Side-chain changes in a minibinder against a Microbacterium ATP/GTP-binding protein

The target was an ATP/GTP-binding protein from Microbacterium, possibly a single domain of it, with the sequence: MLVRTFVLQPITIGMAPESKVHTDDPIGTAAYRRTWVGIPVWLWGGSTSESTWGPLTRTATYGGVTVTATAQVQSLTWSSGDGQTINCGVGTPFNALTMADQLAVDSPTCGFRYQRTSGSGTFTVSASTTWVVHWNGGGENGTIAMPTTASSAQVRVGELQSVNTANYGD

The starting minibinder had the sequence: MIIKDVTFEKKDGDEYYVTVIADGKEYNLILEYNDKGELVPLIGRDKNGRLTFITLTDELRERILEVIQ

Co-folded model of the target and the binder:
Amino acid sequence: MLVRTFVLQPITIGMAPESKVHTDDPIGTAAYRRTWVGIPVWLWGGSTSESTWGPLTRTATYGGVTVTATAQVQSLTWSSGDGQTINCGVGTPFNALTMADQLAVDSPTCGFRYQRTSGSGTFTVSASTTWVVHWNGGGENGTIAMPTTASSAQVRVGELQSVNTANYGD
Amino acid sequence: MIIKDVTFEKKDGDEYYVTVIADGKEYNLILEYNDKGELVPLIGRDKNGRLTFITLTDELRERILEVIQ
Repeated sequence: MLVRTFVLQPITIGMAPESKVHTDDPIGTAAYRRTWVGIPVWLWGGSTSESTWGPLTRTATYGGVTVTATAQVQSLTWSSGDGQTINCGVGTPFNALTMADQLAVDSPTCGFRYQRTSGSGTFTVSASTTWVVHWNGGGENGTIAMPTTASSAQVRVGELQSVNTANYGD
Repeated sequence: MIIKDVTFEKKDGDEYYVTVIADGKEYNLILEYNDKGELVPLIGRDKNGRLTFITLTDELRERILEVIQ
């Protein structure tokens, strides 16, 4: 079936602060990124392509009938792993070398802040794309909803020490 | 930018804690080497613990690299 020929891939998760992907095992995970409660987190999709974002078009002929199908991302939903859902599209990339003066600024398009630590573990950030396929051929047409395509990243969320701070309410 | 002082406070795991006094202000930075081997700031706080930021000039970057080695 023509729809089964689509190889739809998840997007790559961009995240700020731009920590390295830690592979040390202080918490028993293979890899994690780093942030803290109350720190702006920026989210963005990595390089988008036909297979990660669309449009991706396939054509096939069956018994003299030509069918054309086009897959396109309809939506992108982010989950923070601490219970927040962020409904913002592909987001705005952050570059730690050129944008260090924006470390305290929330993303203009796609971001959030953690409200609690991840304790001794991590939160799972996920990016889920919802695809739709439009097809036509033989005087017919239709729409097929595809399974959601998702990627994830592990994030260790800590709390900054507040010594010498008079009040958190500032 | 007039850099008055750059002090290495500690290393905690892969995180470098550095205090910068520049232009009459205090900046408490947490920095880390990214996957490209570049030292980048993750956090900046002022003396009261509020989020702030500092422009990471080449001069400041060099001064920070000197104290953490």

All structures and outcomes described here were predicted by a structural model and, though plausible, have not been checked by experiment.

The first variant changed P to W at position 41, in the binder's fourth strand, where proline rested against target A100 and L103. It was a much poorer predicted binder than the starting design, which remained the running best. No reliable bound arrangement emerged, suggesting that the bulky indole could not replace the compact proline ring.

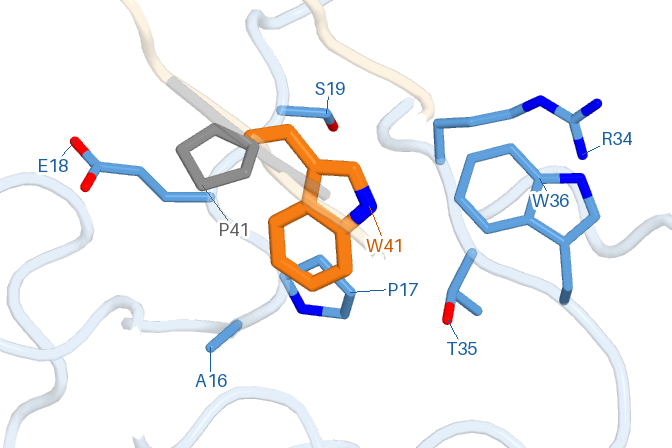
P to W at position 41, overlaid on the earlier design's pose, with the old side chain in gray, the new one in orange and target residues, including P17, E18, S19 and W36, in blue. Here and below, any dashes link polar atoms that lie close in one sampled model; the text counts only contacts that most of the models share.

Next came V to R at position 40 with R to F at position 45. Binder V40 had touched target A96 and L97, while R45 lay against target L160 and hydrogen-bonded to the backbone of Q161. Predicted binding was reduced, and the binder's placement became uncertain. A charge on a nonpolar patch or the loss of a hydrogen-bond donor could have been responsible.

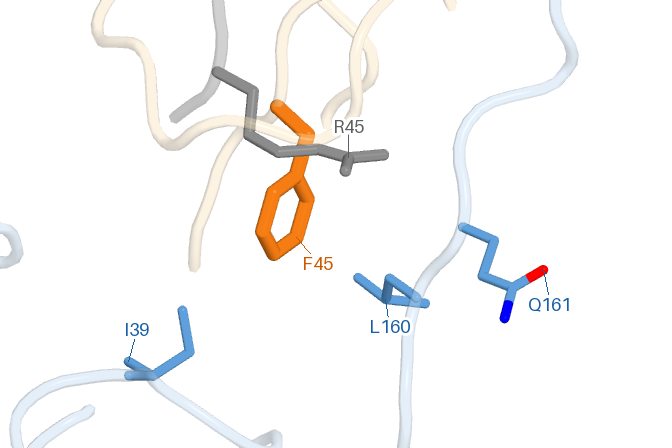
R to F at position 45, with target I39, L160 and Q161.

Another variant combined D to T at position 35 with G to A at position 44. Binder D35, in a loop, had contacted target K20 and hydrogen-bonded to the backbone of V21; G44 had no lasting contact. This was a much better predicted binder and became the running best. T35 lay against target E18 and hydrogen-bonded to it through both backbone and side chain, while A44 grazed target L103. Target K20 exchanged its salt bridge with binder D14 for one with E32 and gained a bond to the backbone of Y33, and binder R45 reached target V163. A better-seated loop or a stiffer strand may have helped, but the changes were not tested separately.

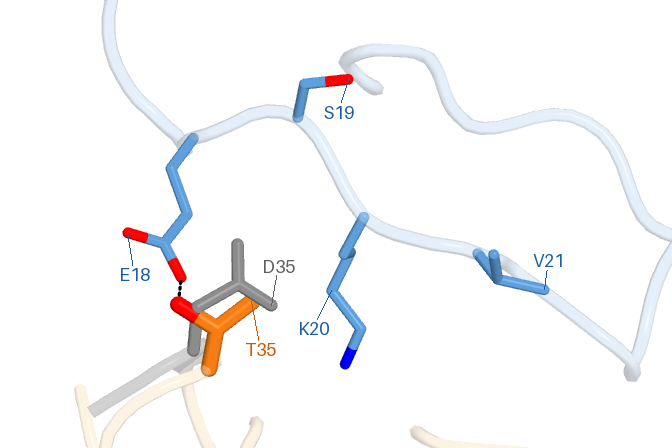
D to T at position 35, with target E18, S19, K20 and V21.

On this background, R to D at position 45 replaced an arginine that touched target L160 and V163 and bonded to the backbone of Q161. Predicted binding was sharply reduced, with no dependable complex. Short, negatively charged aspartate probably could neither cover this nonpolar surface nor donate a hydrogen bond to the backbone.

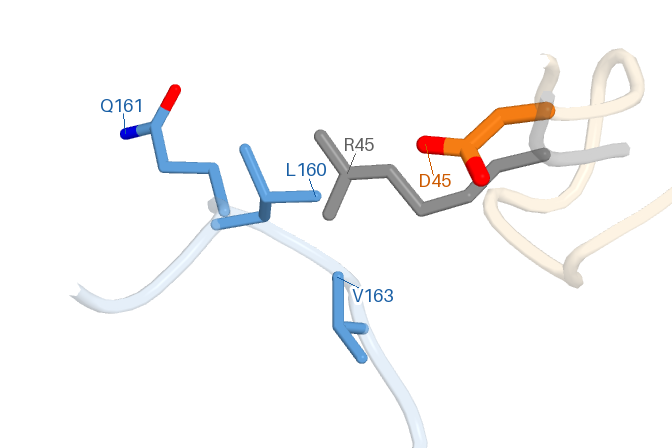
R to D at position 45, with target L160, Q161 and V163.

The change of L to Y at position 51 involved a binder loop residue that sat against target I39. The result was a much poorer predicted binder than the running best. Y51 contacted target G38, I39 and L160 and hydrogen-bonded to the backbone of V37, but binder R45 lost target V163. The added contacts did not explain the decline, although the larger ring may have crowded its neighbours.

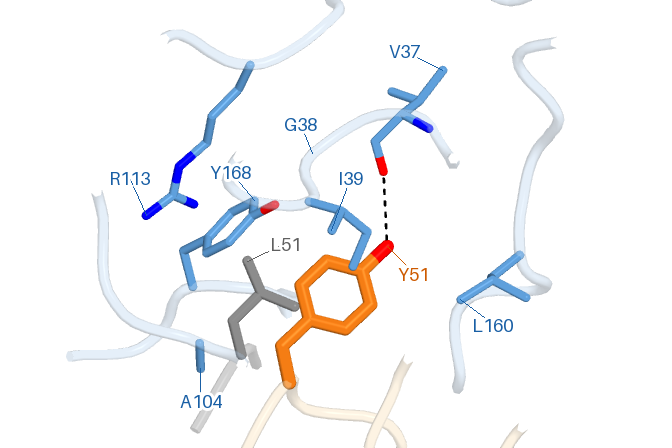
L to Y at position 51, with target residues including V37, G38, I39 and L160.

L to Y at position 42 was then paired with R to Y at position 45. Binder L42 had nestled against target P17 and W36, and R45 against target L160, Q161 and V163. Predicted binding was greatly reduced, and the binder could not be placed reliably. Either aromatic ring may have been too bulky for its site.

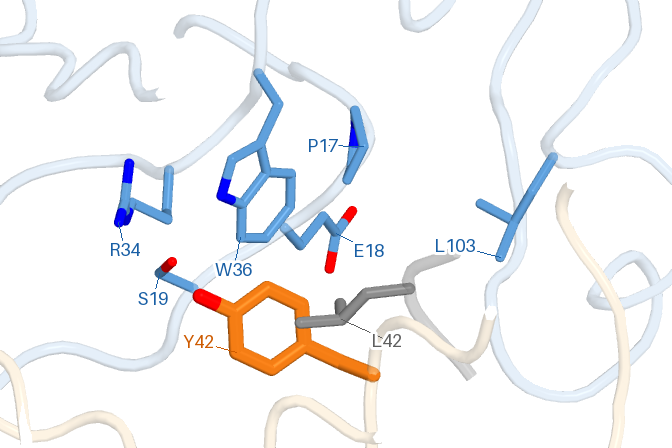
L to Y at position 42, with target residues including P17, S19 and W36.

The following variant carried D to K at position 14 and P to M at position 41. Binder D14 lay near the similarly charged target D24, and P41 touched target A100 and L103. This was a far poorer predicted binder, without a well-defined complex. Any relief of charge repulsion evidently failed to offset the cost of the pair.

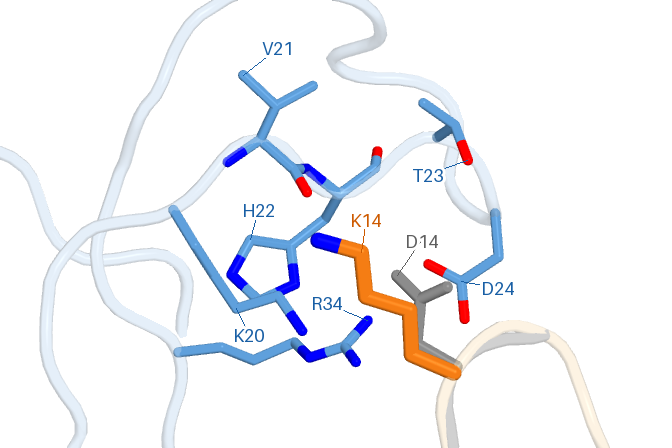
D to K at position 14, overlaid on the earlier design's pose, with target residues including K20, H22, T23 and D24.

P to M at position 41 was also tested alone, removing the proline beside target A100 and L103. Predicted binding was again greatly reduced, and no trustworthy arrangement was found. This change was therefore sufficient for a large loss, leaving the effect of lysine at position 14 unknown. Since flexible methionine fared badly, as tryptophan had, the site probably depended on proline's small size or its constraint on the backbone.

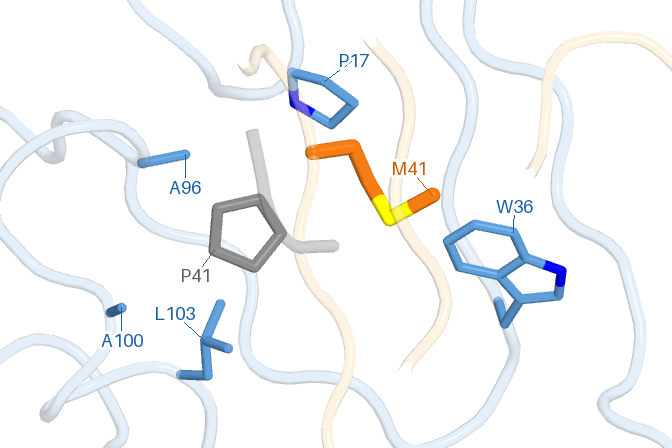
P to M at position 41, overlaid on the earlier design's pose, with target P17, W36, A96, A100 and L103.

T to S at position 52 removed a methyl group from a binder loop residue that only brushed target L103 and A104. The variant was a poorer predicted binder. Serine kept those faint contacts, but elsewhere binder T35 lost its hydrogen bonds to target E18, and the salt bridge of target K20 moved from binder E32 back to D14. The local contacts offered no explanation, though the binder may have shifted as a whole.

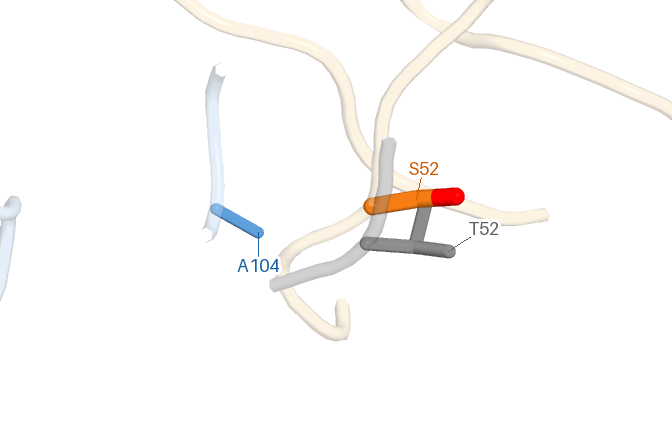
T to S at position 52, with target A104.

I to V at position 43 came together with L to Y at position 56. Binder I43 had met target W36, I39 and L160, and L56 had touched target A100. Predicted binding was improved, and both changes entered the running best. V43 retained the isoleucine's partners, while Y56 spanned target L97 and A100. Binder D14 gained a hydrogen bond to target H22 and binder I30 met target W36, whereas E32 lost its salt bridge and P41 parted from target A100. Wider coverage by tyrosine was a plausible cause, but so was an easier fit for valine.

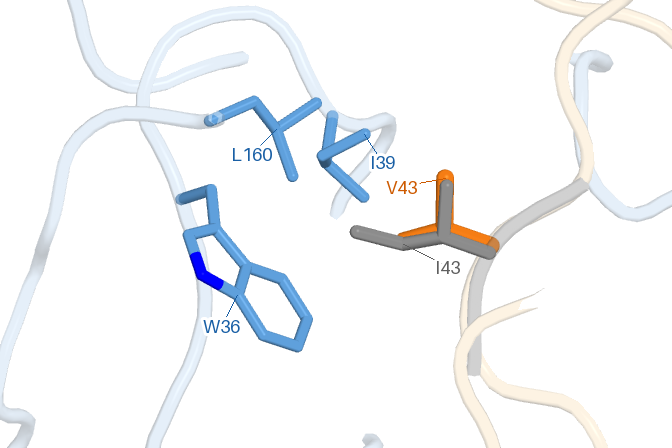
I to V at position 43, with target W36, I39 and L160.

The next pair was L to I at position 42 and L to P at position 51. The first leucine had contacted target P17 and W36, and the second target I39. A much poorer predicted binder resulted, with no settled position on the target. Branching nearer the backbone may have spoiled the fit at position 42, or proline may have distorted the loop.

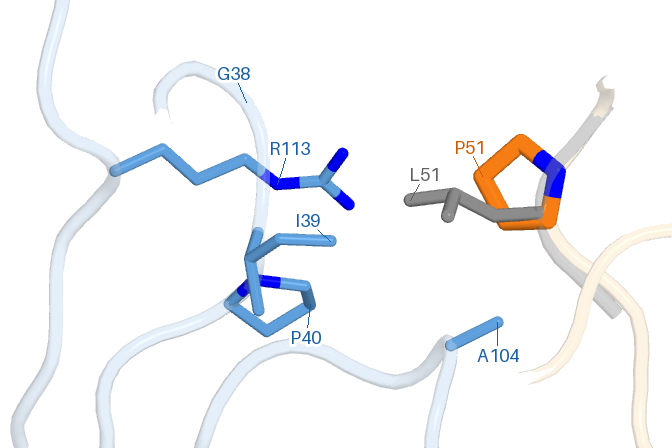
L to P at position 51, overlaid on the earlier design's pose, with target residues including G38, I39 and P40.

D to L at position 14 replaced an aspartate that now hydrogen-bonded to target H22 and T23, while still lying near target D24. Predicted binding was strongly reduced and the complex was poorly defined. Leucine's side chain cannot form hydrogen bonds, so these polar contacts probably mattered more than the nearby repulsion.

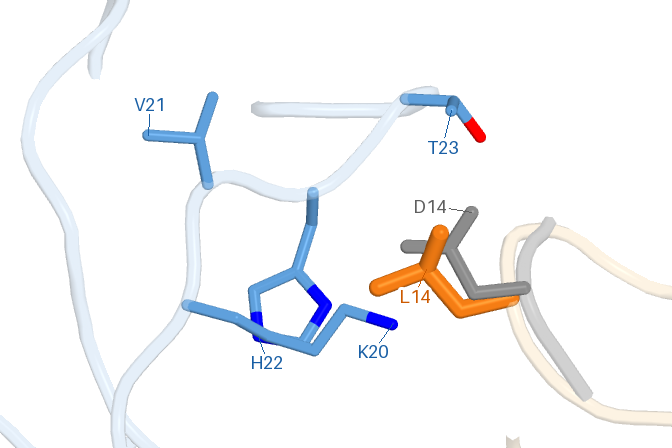
D to L at position 14, overlaid on the earlier design's pose, with target K20, V21, H22 and T23.

P to M at position 41 was next combined with T to Y at position 52. Binder P41 rested on target L103, and T52 skimmed target L103 and A104. This variant was a far poorer predicted binder and had no reliable placement. The loss of proline was a likely cause, given its earlier effect alone, so the tyrosine could not be judged.

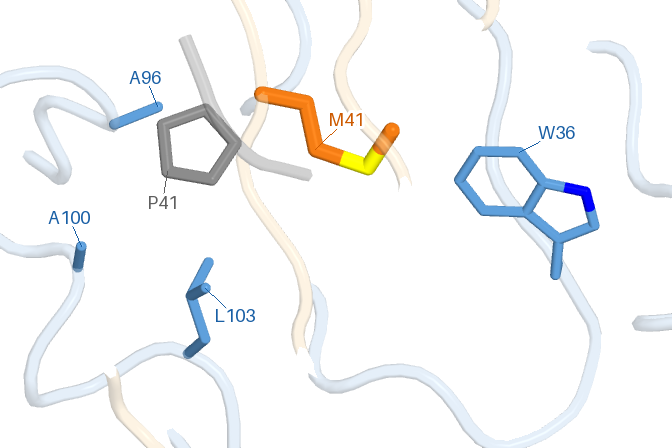
P to M at position 41, overlaid on the earlier design's pose, with target W36, A96, A100 and L103.

F to N at position 53 altered a binder loop residue whose ring lay against target D101. Predicted binding was improved, making this the running best. N53 hydrogen-bonded to the backbone of target D101, L103 and A104 and contacted D101 and Q102. Binder N34 also gained a hydrogen bond to target E18, and L42 reached target E18 and S19. A small amide, able to both donate and accept hydrogen bonds, probably suited the exposed backbone of this target loop better than a nonpolar ring.

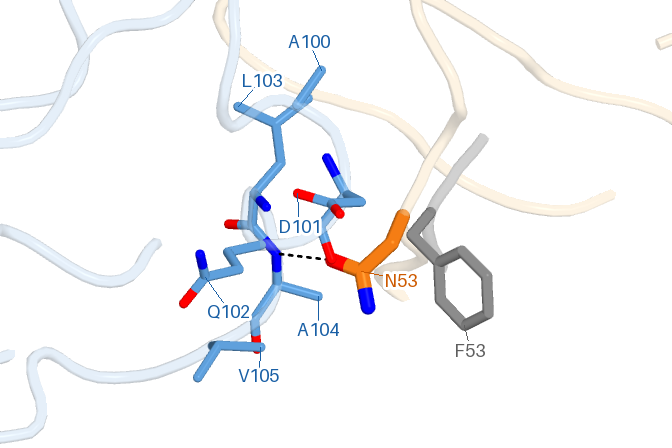
F to N at position 53, with target A100 through V105.

D to H at position 12 concerned a residue in the binder's first strand with no persistent target contact. Predicted binding was essentially unchanged, and the change was not kept. H12 only grazed target D24. Binder V43 gained contact with target L160, while a few contacts lapsed, including the bond from binder N34 to target E18. The position seemed too peripheral to matter much.

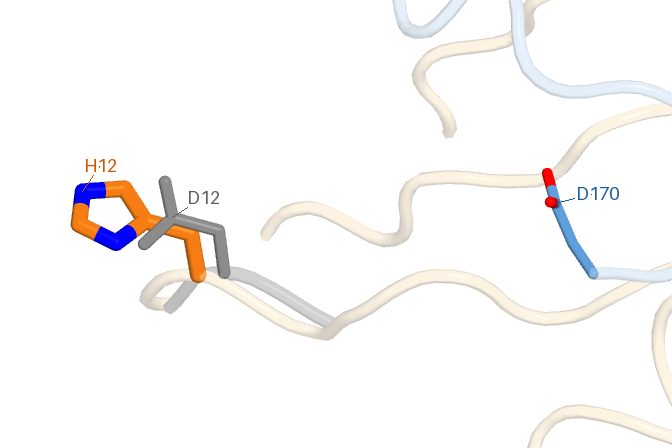
D to H at position 12, with target D170.

D to E at position 12 was then joined by I to M at position 54. Binder D12 had no regular partner, whereas I54 made backbone-to-backbone hydrogen bonds with target A100 and D101. The variant was a comparable predicted binder, and the running best stood. E12 stayed clear of the target, and M54 preserved the bonds while adding contact with target L103. Bonds made by the main chain presumably depended little on this side-chain exchange.

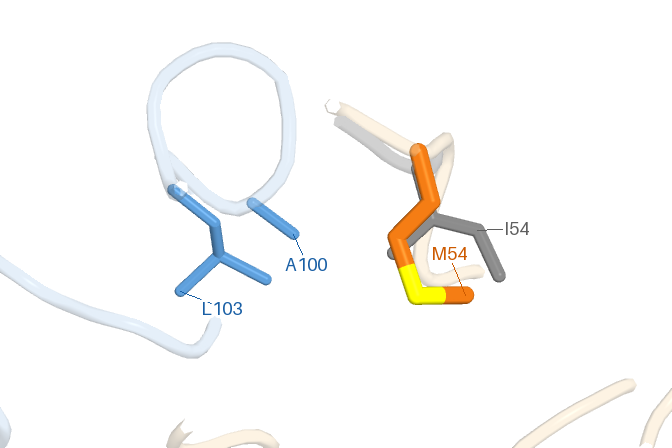
I to M at position 54, with target A100 and L103.

Another variant introduced E to Y at position 32 and V to W at position 40. Binder E32 had touched target S19, and V40 target A96 and L97. Predicted binding was greatly reduced, leaving no credible bound structure. Either large ring could have obstructed the interface. Both variants that enlarged position 40 had lost ground, but each carried a second change.

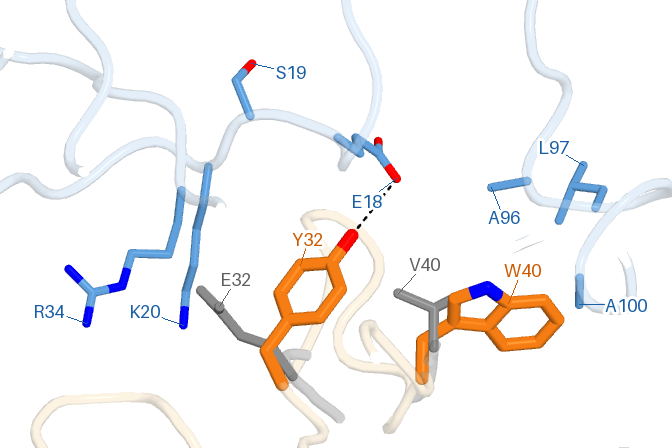
E to Y at position 32 and V to W at position 40, with target residues including S19, K20, A96 and L97.

R to Q at position 45 was tested with L to K at position 65. Binder R45 lay on target L160 and bonded to the backbone of Q161, while L65, in the helix, had no sustained target contact. Predicted binding stayed about the same, and neither change was retained. Q45 only brushed the arginine's partners, and K65 remained off the interface. Elsewhere, binder K11 formed a salt bridge with target D24, while N34 lost its bond to target E18. Arginine thus appeared replaceable by a neutral polar residue, although new contacts may have compensated.

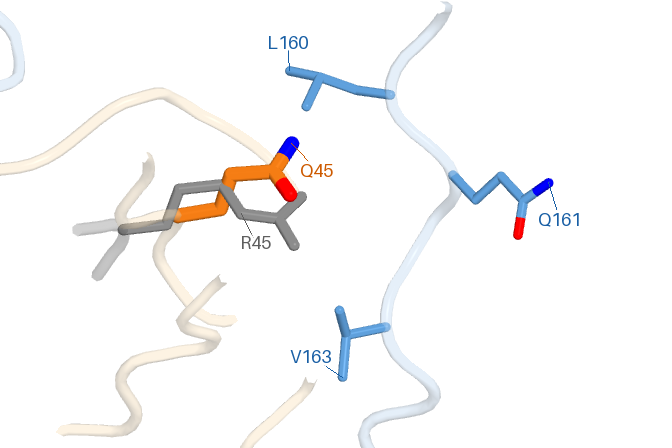
R to Q at position 45, with target L160, Q161 and V163.

Y to I at position 33 accompanied E to Q at position 38. Binder Y33 had lightly touched target K20, and E38 had leaned on target L97. Predicted binding was little changed, so the running best was kept. I33 and Q38 made only faint contact with those same partners, and binder E32 lost target S19. Neither original side chain seemed essential.

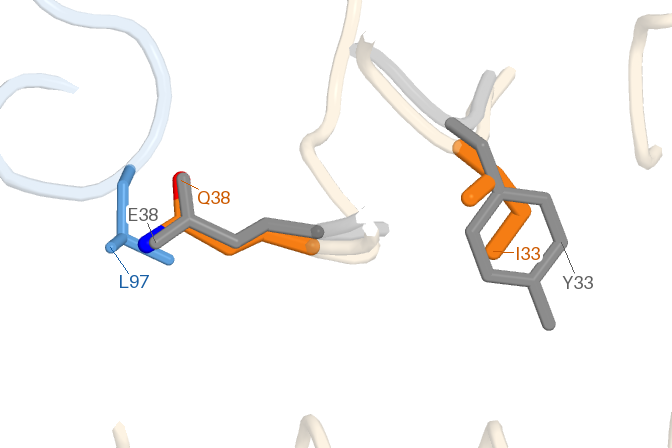
E to Q at position 38 and Y to I at position 33, with target L97.

The best design overall was the variant that introduced N53, which also carried T35, V43, A44 and Y56. It was a much better predicted binder than the start, with a confidently modelled interface, and had the sequence: MIIKDVTFEKKDGDEYYVTVIADGKEYNLILEYNTKGELVPLVARDKNGRLTNITYTDELRERILEVIQ

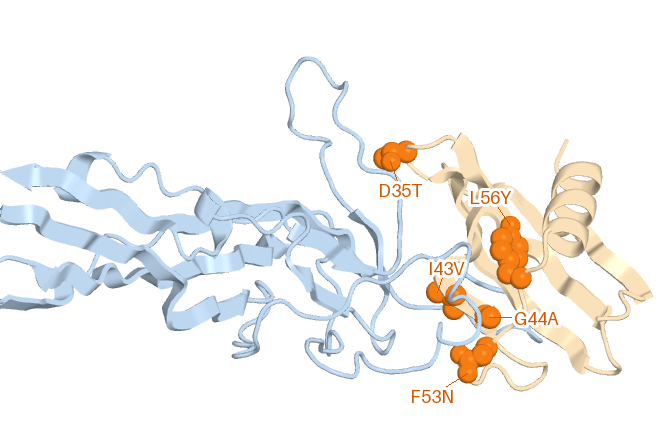
The whole final complex, with the target in pale blue, the binder in pale orange and side chains that differ from the start as orange spheres.

Taken together, the predictions favored a binder with modestly sized nonpolar side chains along its fourth strand: V40 against target A96 and L97, P41 against L103, L42 against P17 and W36, and V43 against W36 and I39. Single changes supported proline at position 41 and, in the following loop, leucine at 51 and threonine at 52; the evidence for positions 40, 42 and 43 came only from pairs. Around this core, the predictions favored small hydrogen-bonding residues, notably binder D14 beside target H22 and binder N53 along the backbone of target D101 to A104. Binder T35 with A44, and V43 with Y56, were favored as pairs. Position 45, beside target L160 and Q161, accepted a long polar residue, either arginine or glutamine, and positions 12, 33, 38, 54 and 65 tolerated the changes tried. The predictions weighed against replacing P41, placing aspartate at 45 or leucine at 14, and crowding the nonpolar core with large aromatic rings.